A tryptophan in a loop of the target, a DUF4189 domain-containing protein, lies against the three-stranded sheet of a 70-residue minibinder. All structures and outcomes here come from computation, and none from measurement.

Target sequence: MIPYGTGTNQSVCGEDPGYQSPSTPPPPLVKWAERWGAIATYEPAGILGQAAGMTSKSDAINTAMSECQKRGGGSNCKLDIWYSNQCVAMVVSDKSYNTSTGMTTDLATQKGMKTCIASGDPNCHVYYTACSMPERIQ

Starting binder: NRREWARRELRRLGRANGLSDSEIERVIRAVMAAMRTSKYRVMVPLELPDGRVVFVLVKGDEPEMLVRVN

Structure prediction before any mutation:
Amino acid sequence: MIPYGTGTNQSVCGEDPGYQSPSTPPPPLVKWAERWGAIATYEPAGILGQAAGMTSKSDAINTAMSECQKRGGGSNCKLDIWYSNQCVAMVVSDKSYNTSTGMTTDLATQKGMKTCIASGDPNCHVYYTACSMPERIQ
Amino acid sequence: NRREWARRELRRLGRANGLSDSEIERVIRAVMAAMRTSKYRVMVPLELPDGRVVFVLVKGDEPEMLVRVN
């Protein structure tokens, strides 16, 4: 099992680890919930569906796909990226697009712009950004 | 080695984000502890005593940091 946010939010599978030593109070727990986002597209029509701040991966994916479908992509919509606990940027050019993630929208944008500019495509620019950072629930 | 590199990067990022030396050491301890249980990707949220929250993402070779005022 690979935990995220391990300083506070521990995903311990079925091992409430026999913490049954009541002689001292347990230390306070600070819990952080993961947050999820996704981007779905139908590139030929320039259609974007997105989700951010969702509480599960499947909710993020389903929301992004549903939005893309309802906006006209129908069954042609494809999932481009799903991400957690990060920010995302979509950078587009006259010819193509890319998605990148990072801890801030600035970092995600820098990565995406670097990729787009390196391709030599004209008119690279940021089209969409969002953040789905962990949220404290205690 | 990679652990020493990560520590140097976290100190650089911490100073760039206005963390004190003691706050940086708290962040390093939390990140190193998280990395013992995960090789690929860790996301560490850490609440500082003054209420700020530090987020550290380690993915691949390079950490990223965000300090947020709550």
């Amino acid at each position: 099992m690979i935990p995220y946010g391990t300083g506070t939010n521990q995903s311990v599978c079925g091992e409430d680890p026999g913490y049954q030593s009541p002689s001292t109070p347990p230390p306070p727990l600070v819990k952080w919930a993961e947050r999820w986002g996704a981007i779905a597209t139908y590139e030929p029509a320039g259609i974007l569906g997105q989700a951010a701040g969702m509480t599960s991966k499947s909710d993020a994916i389903n929301t992004a796909m549903s939005e893309c479908q309802k906006r006209g992509g129908g069954s042609n919509c494809k999932l481009d990226i799903w991400y957690s606990n990060q920010c995302v940027a979509m950078v587009v050019s006259d010819k193509s697009y890319n998605t990148s993630t990072g801890m801030t929208t600035d970092l995600a944008t820098q990565k995406g712009m670097k990729t787009c500019i390196a391709s030599g495509d004209p008119n690279c620019h940021v089209y969409y950004t969002a953040c789905s950072m962990p949220e404290r629930i205690q | 080695n990679r652990r020493e590199w990560a520590r140097r990067e976290l100190r650089r990022l911490g100073r760039a984000n206005g963390l004190s030396d003691s706050e940086i050491e708290r962040v390093i301890r939390a990140v190193m502890a998280a990395m013992r249980t995960s090789k690929y990707r860790v996301m560490v949220p850490l609440e500082l005593p003054d209420g700020r929250v530090v987020f550290v993402l380690v993915k691949g070779d390079e950490p990223e940091m965000l300090v947020r005022v709550n």

At the start, binder residues Pro45, Val53 and Phe55 surround that tryptophan, target Trp32, while binder Met43, Phe55, Leu57 and Glu64 meet target Met103. Salt bridges join binder Glu47 to target Arg136 and binder Glu64 to target Lys111. Each variant is made from the running best, initially this design, and compared with it. Residues belong to the binder unless marked as the target's.

## Variant 1

Q: What follows from changing Arg41 to Lys in strand 1 and Lys59 to Glu in strand 2?

A: Predicted affinity stays about the same, so neither substitution is kept. Arg41 only grazes target Ser84 and Gln86, and Lys59 has no steady partner. In a shifted pose, both replacements merely brush target Gln86, suggesting that little is lost or gained.

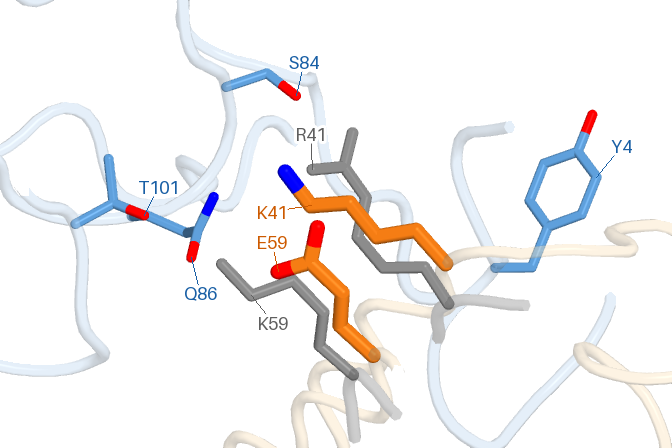
Arg41 to Lys and Lys59 to Glu, with old side chains gray, new ones orange, and target Tyr4, Ser84, Gln86 and Thr101 blue. Throughout, dashed lines are the polar contacts of just the one model drawn; only those that persist from model to model count as bonds in the text.

## Variant 2

Q: How do Tyr40 to Phe in a loop, Val44 to Ala in strand 1 and Met65 to Arg in strand 3 fare together?

A: Predicted affinity decreases, and the starting design stays. None of the original residues holds a steady target contact, yet the variant cannot be placed reliably. Lost contacts do not explain this, though an altered sheet might.

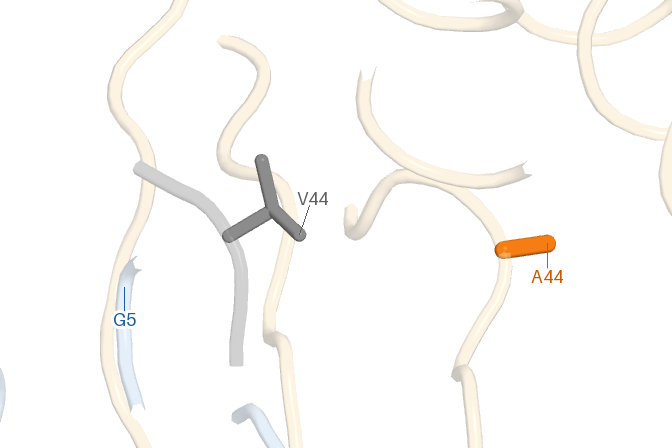
Val44 to Ala, overlaid on the earlier pose near target Gly5.

## Variant 3

Q: What about Val56 to Ile in strand 2 with Leu66 to Lys in strand 3?

A: The pair is expected to reduce affinity and is dropped. Beforehand, Val56 skims target Met103 and Leu66 rests against target Thr104; afterwards, the pose is uncertain. A charge may suit this packing position poorly, but the two effects cannot be separated.

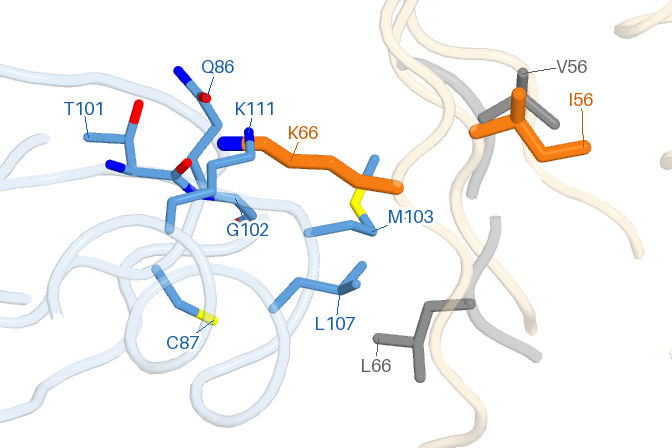
Leu66 to Lys and Val56 to Ile on the earlier pose, with target Gln86, Met103, Leu107 and Lys111.

## Variant 4

Q: What does Met65 to Thr, in strand 3, do alone?

A: It lowers predicted affinity and is not retained. Met65 has no consistent target partner, but the variant lacks a dependable pose. The effect may be indirect, perhaps through the strand that presents Glu64 and Leu66.

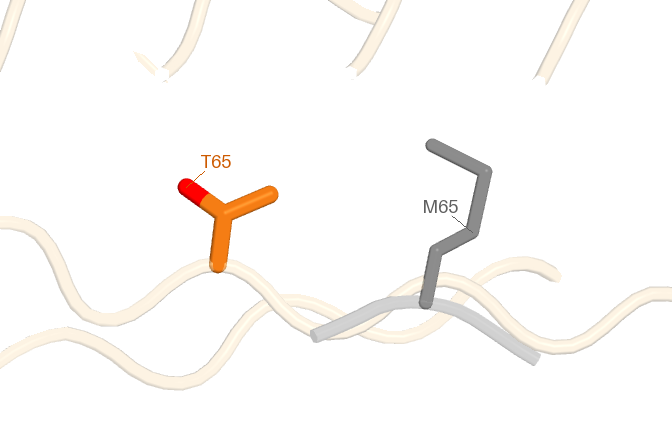
Met65 to Thr, with no target residue close enough to draw.

## Variant 5

Q: How does strand 1 take Arg41 to Asn?

A: Predicted affinity is essentially unchanged, and the starting design remains. As the pose moves, faint contacts with target Ser84 and Gln86 give way to equally faint ones with target Gly18 and Tyr19. Position 41 appears to contribute little in this design.

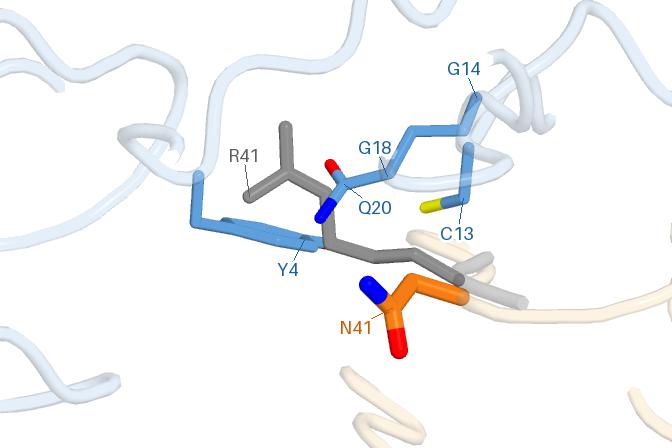
Arg41 to Asn, with the old binder overlaid on the new pose near target Tyr4, Gly18 and Gln20.

## Variant 6

Q: What comes of Met43 to Phe in strand 1 and Asn70 to Asp at the chain's end?

A: Predicted affinity increases, making this the running best. Phe43 keeps methionine's contacts with target Met103 and Pro134 and adds target Asn85. Position 70, previously unengaged, forms a salt bridge with target Arg136. In the shifted pose, Glu47 reaches target Val30 and Phe55 leaves target Met133. The broad ring, the new charge pair or both may be responsible.

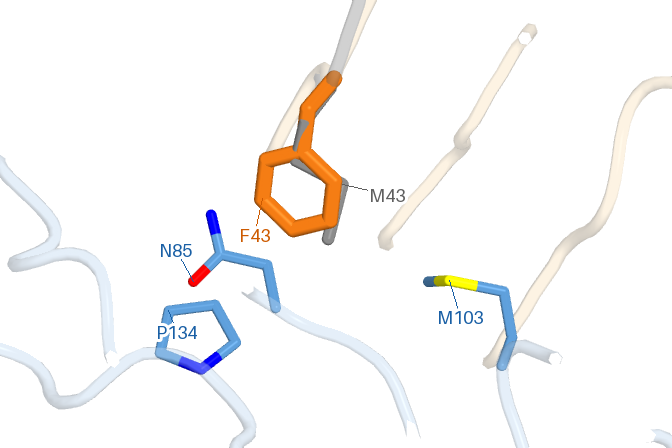
Met43 to Phe, with the old binder overlaid on the new pose beside target Asn85, Met103 and Pro134.

## Variant 7

Q: Does Leu57 to Thr, in strand 2, change the prediction?

A: Expected affinity holds roughly level, so the running best stands. The smaller threonine keeps leucine's contact with target Met103 but loses target Gln86. The binder shifts: Arg41 gains target Glu34 and Trp36, Phe43 trades target Met103 for Glu34, and Glu64 leaves target Leu107. These changes may cancel out.

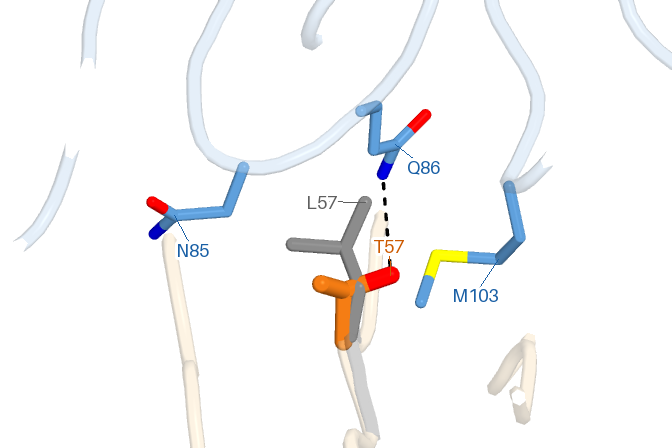
Leu57 to Thr, with the old binder overlaid on the new pose beside target Asn85, Gln86 and Met103.

## Variant 8

Q: What happens with Arg29 to Glu in helix 2 and Leu66 to Phe in strand 3?

A: Affinity is predicted to decrease, and both are discarded. In the running best, Leu66 lies against target Met103 and Arg29 has no steady target contact. The variant has no trustworthy pose. The ring may crowd the interface, or the charge reversal may disturb the helix.

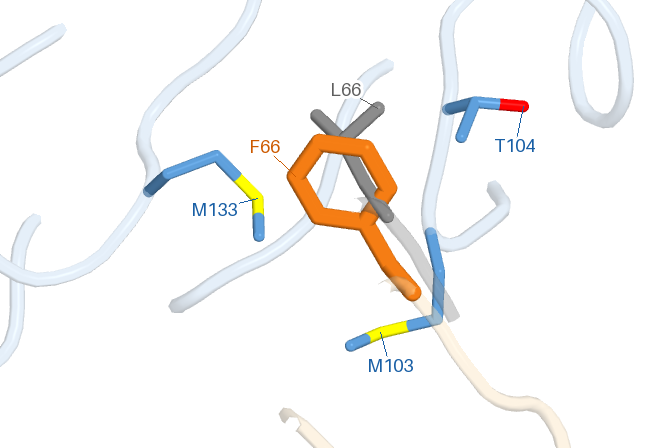
Leu66 to Phe, with target Met103, Thr104 and Met133.

## Variant 9

Q: How do Thr37 to Ile in helix 2, Leu57 to Thr in strand 2 and Glu64 to Asp in strand 3 combine?

A: Predicted affinity increases greatly, and all three enter the running best. The shorter Asp64 hydrogen bonds to target Gln86 and still touches target Met103, giving up glutamate's links to the target's Met103 backbone, Leu107 and Lys111. Thr57 retains only target Gln86, and position 37 remains unengaged.

The pose shifts so that Arg41 pairs with target Glu34 and lies against target Trp36 and Trp82, an acidic, aromatic setting well suited to arginine. Phe43 loses target Met103, and Glu47 loses target Val30. Since Thr57 alone changes little, the gain probably needs at least one of its companions.

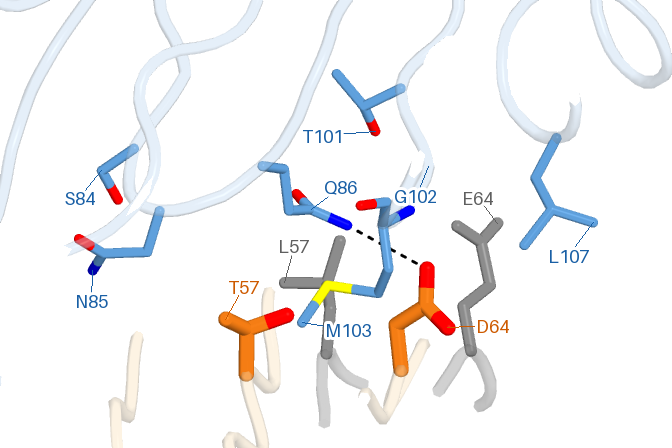
Glu64 to Asp and Leu57 to Thr, with target Asn85, Gln86, Met103 and Leu107.

## Variant 10

Q: What results from Phe43 to His, Thr57 to Ser and Asp64 to Ser, one in each strand?

A: A large decrease in predicted affinity rules this set out. In the running best, Phe43 nestles among target Trp32, Glu34, Asn85 and Pro134, while Thr57 and Asp64 engage target Gln86. No reliable pose emerges for the variant. Reduced nonpolar packing or the missing carboxylate could contribute, but neither is isolated.

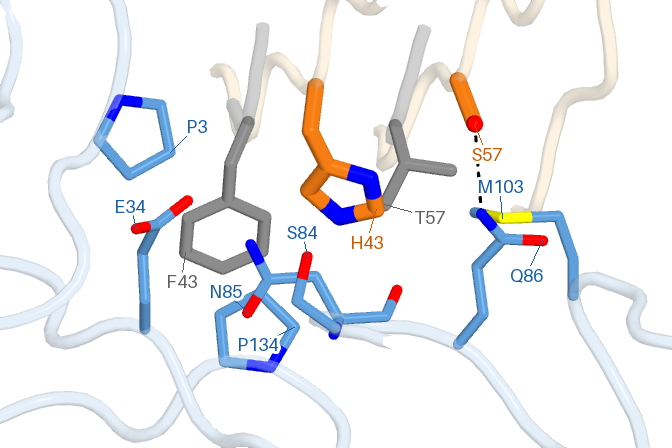
Phe43 to His and Thr57 to Ser, with target Glu34, Asn85, Gln86 and Pro134.

## Variant 11

Q: What is the effect of Pro63 to Leu in strand 3?

A: It is expected to enhance affinity and joins the running best. Neither residue makes steady contact with the target, although Thr57 regains target Met103. Leucine restores the backbone NH that proline lacks, so a more regular strand is a plausible explanation.

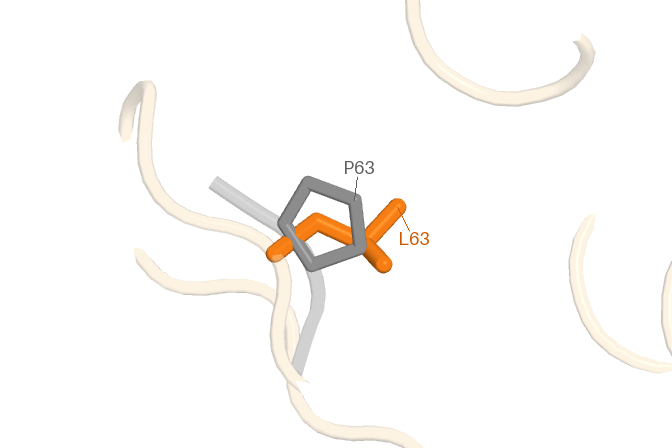
Pro63 to Leu, with no target residue within drawing range.

## Variant 12

Q: How does Pro45 to Thr, in strand 1, turn out?

A: Predicted affinity decreases sharply, so Pro45 stays. Threonine preserves the contact with target Trp32 and adds a hydrogen bond to target Ser11, but the binder moves and Phe43 parts from that tryptophan. Proline may maintain an aromatic arrangement worth more than the added bond.

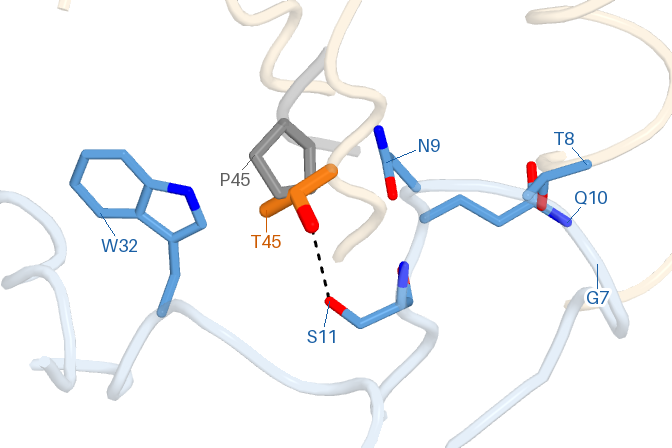
Pro45 to Thr, with target Gln10, Ser11 and Trp32.

## Variant 13

Q: What do Met65 to Gln in strand 3 and Asp70 to Lys at the chain's end do?

A: They are expected to reduce affinity substantially and are not kept. Where Met65 only grazes target Met103, Gln65 packs against it and target Asn85, bonding to the latter's backbone. Lys70, however, loses aspartate's contacts with target Trp32 and Arg136. In the shifted pose, Tyr40 and Arg41 leave target Trp82, and Glu47 loses its hydrogen bond to target Trp32. Repulsion from target Arg136 is plausible, but replacing Met65 is also unfavorable in variant 4.

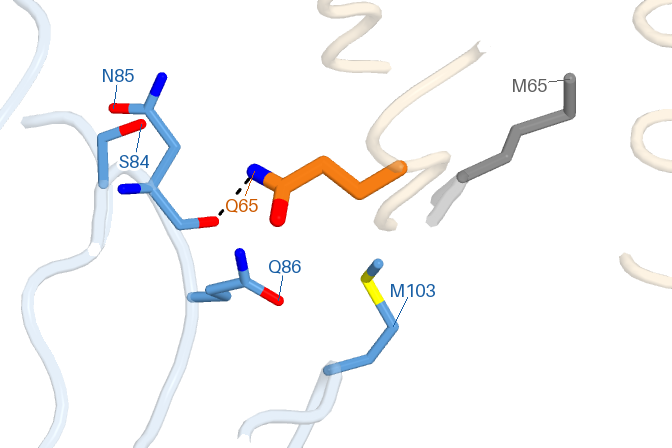
Met65 to Gln, with target Ser84, Asn85, Gln86 and Met103.

## Variant 14

Q: How does strand 2 respond to Thr57 to His?

A: Predicted affinity falls steeply, and Thr57 remains. Threonine fits against target Gln86 and Met103. Histidine hydrogen bonds to target Ser84 and Gln86 but gives up the methionine as the pose changes. Its bulkier ring may displace the binder at a cost those bonds cannot repay.

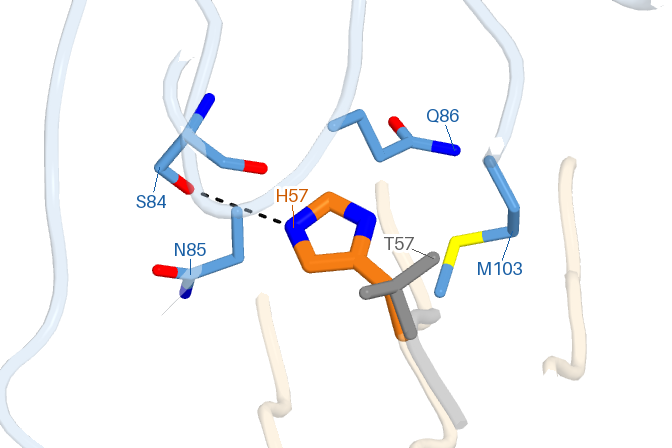
Thr57 to His, with target Ser84, Asn85, Gln86 and Met103.

## Variant 15

Q: What follows Ala30 to Pro in helix 2, Arg41 to Gln in strand 1 and Leu66 to Val in strand 3?

A: Modelled affinity decreases greatly, leaving the running best in place. The variant's placement is uncertain. Arg41 normally engages target Glu34, Trp36, Trp82 and Ser84, and glutamine cannot reproduce its salt bridge. Valine has less reach toward target Met103, while proline may break the helix at the noncontacting position 30. Any of these could contribute.

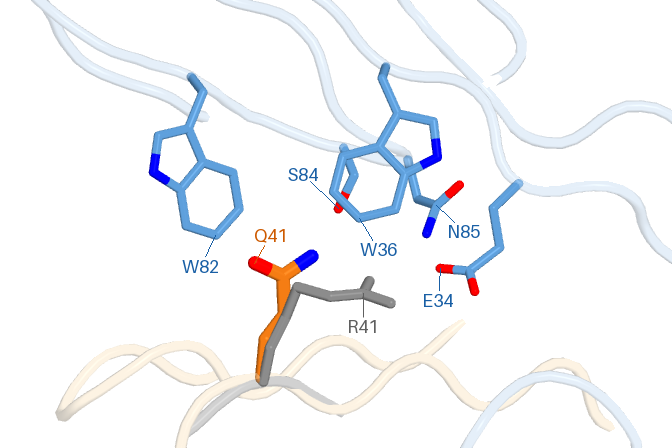
Arg41 to Gln on the earlier pose, with target Glu34, Trp36, Trp82 and Ser84.

## Variant 16

Q: What does Ala30 to Tyr do in helix 2?

A: Predicted affinity scarcely moves, and Ala30 is retained. The pose shifts, but neither side chain finds a steady target partner, which may explain why the added bulk is tolerated.

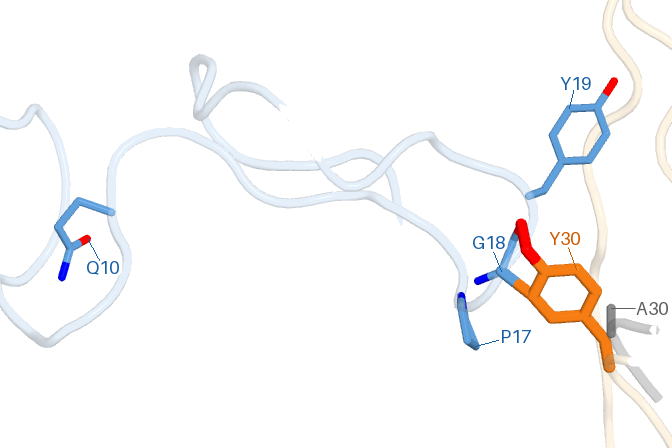
Ala30 to Tyr, with target Gln10, Pro17, Gly18 and Tyr19.

## Variant 17

Q: What comes of Thr57 to Pro in strand 2?

A: It is expected to reduce affinity severely and is dropped. Thr57 sits against target Gln86 and Met103, whereas the proline variant cannot be positioned with confidence. Proline probably disrupts backbone hydrogen bonding in this strand.

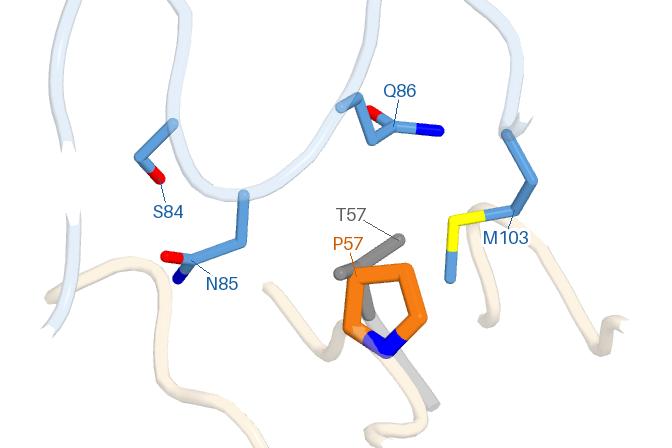
Thr57 to Pro on the earlier pose, with target Ser84, Asn85, Gln86 and Met103.

## The overall best

Variant 11 is the overall best, with a confidently modelled interface and far higher predicted affinity than the start. It carries Thr37 to Ile, Met43 to Phe, Leu57 to Thr, Pro63 to Leu, Glu64 to Asp and Asn70 to Asp.

Final binder: NRREWARRELRRLGRANGLSDSEIERVIRAVMAAMRISKYRVFVPLELPDGRVVFVTVKGDELDMLVRVD

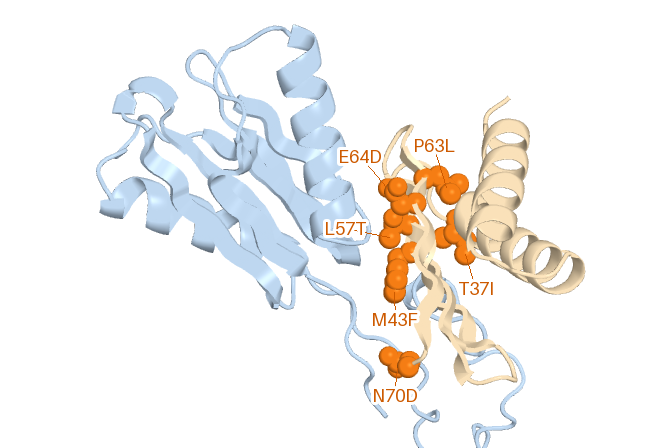
The final complex, with the target pale blue, the binder pale orange and side chains that differ from the start as orange spheres.

## What this target wants

The predictions favor a sheet that covers target Trp32 with nonpolar side chains: Phe43, Pro45, Val53 and Phe55, with both phenylalanines also reaching target Pro134. Complementary charges flank this core. Glu47 and Asp70 pair with target Arg136, Glu62 with target Lys111, and Arg41 with target Glu34. In the final pose, Arg41 also meets target Trp36 and joins Tyr40 and Lys59 against target Trp82.

Around target Gln86 and Met103, the favored combination is a compact Thr57, a short acidic Asp64 and an aliphatic Leu66. Leu63 and Met65 are preferred despite little direct contact.

The predictions argue against histidine or proline at 57 and threonine at 45 or 65, even where hydrogen bonds are added. Less certainly, because the substitutions come in groups, they discourage histidine at 43, a positive charge at 70, replacing Leu66, and removing Arg41 once it has its salt bridge.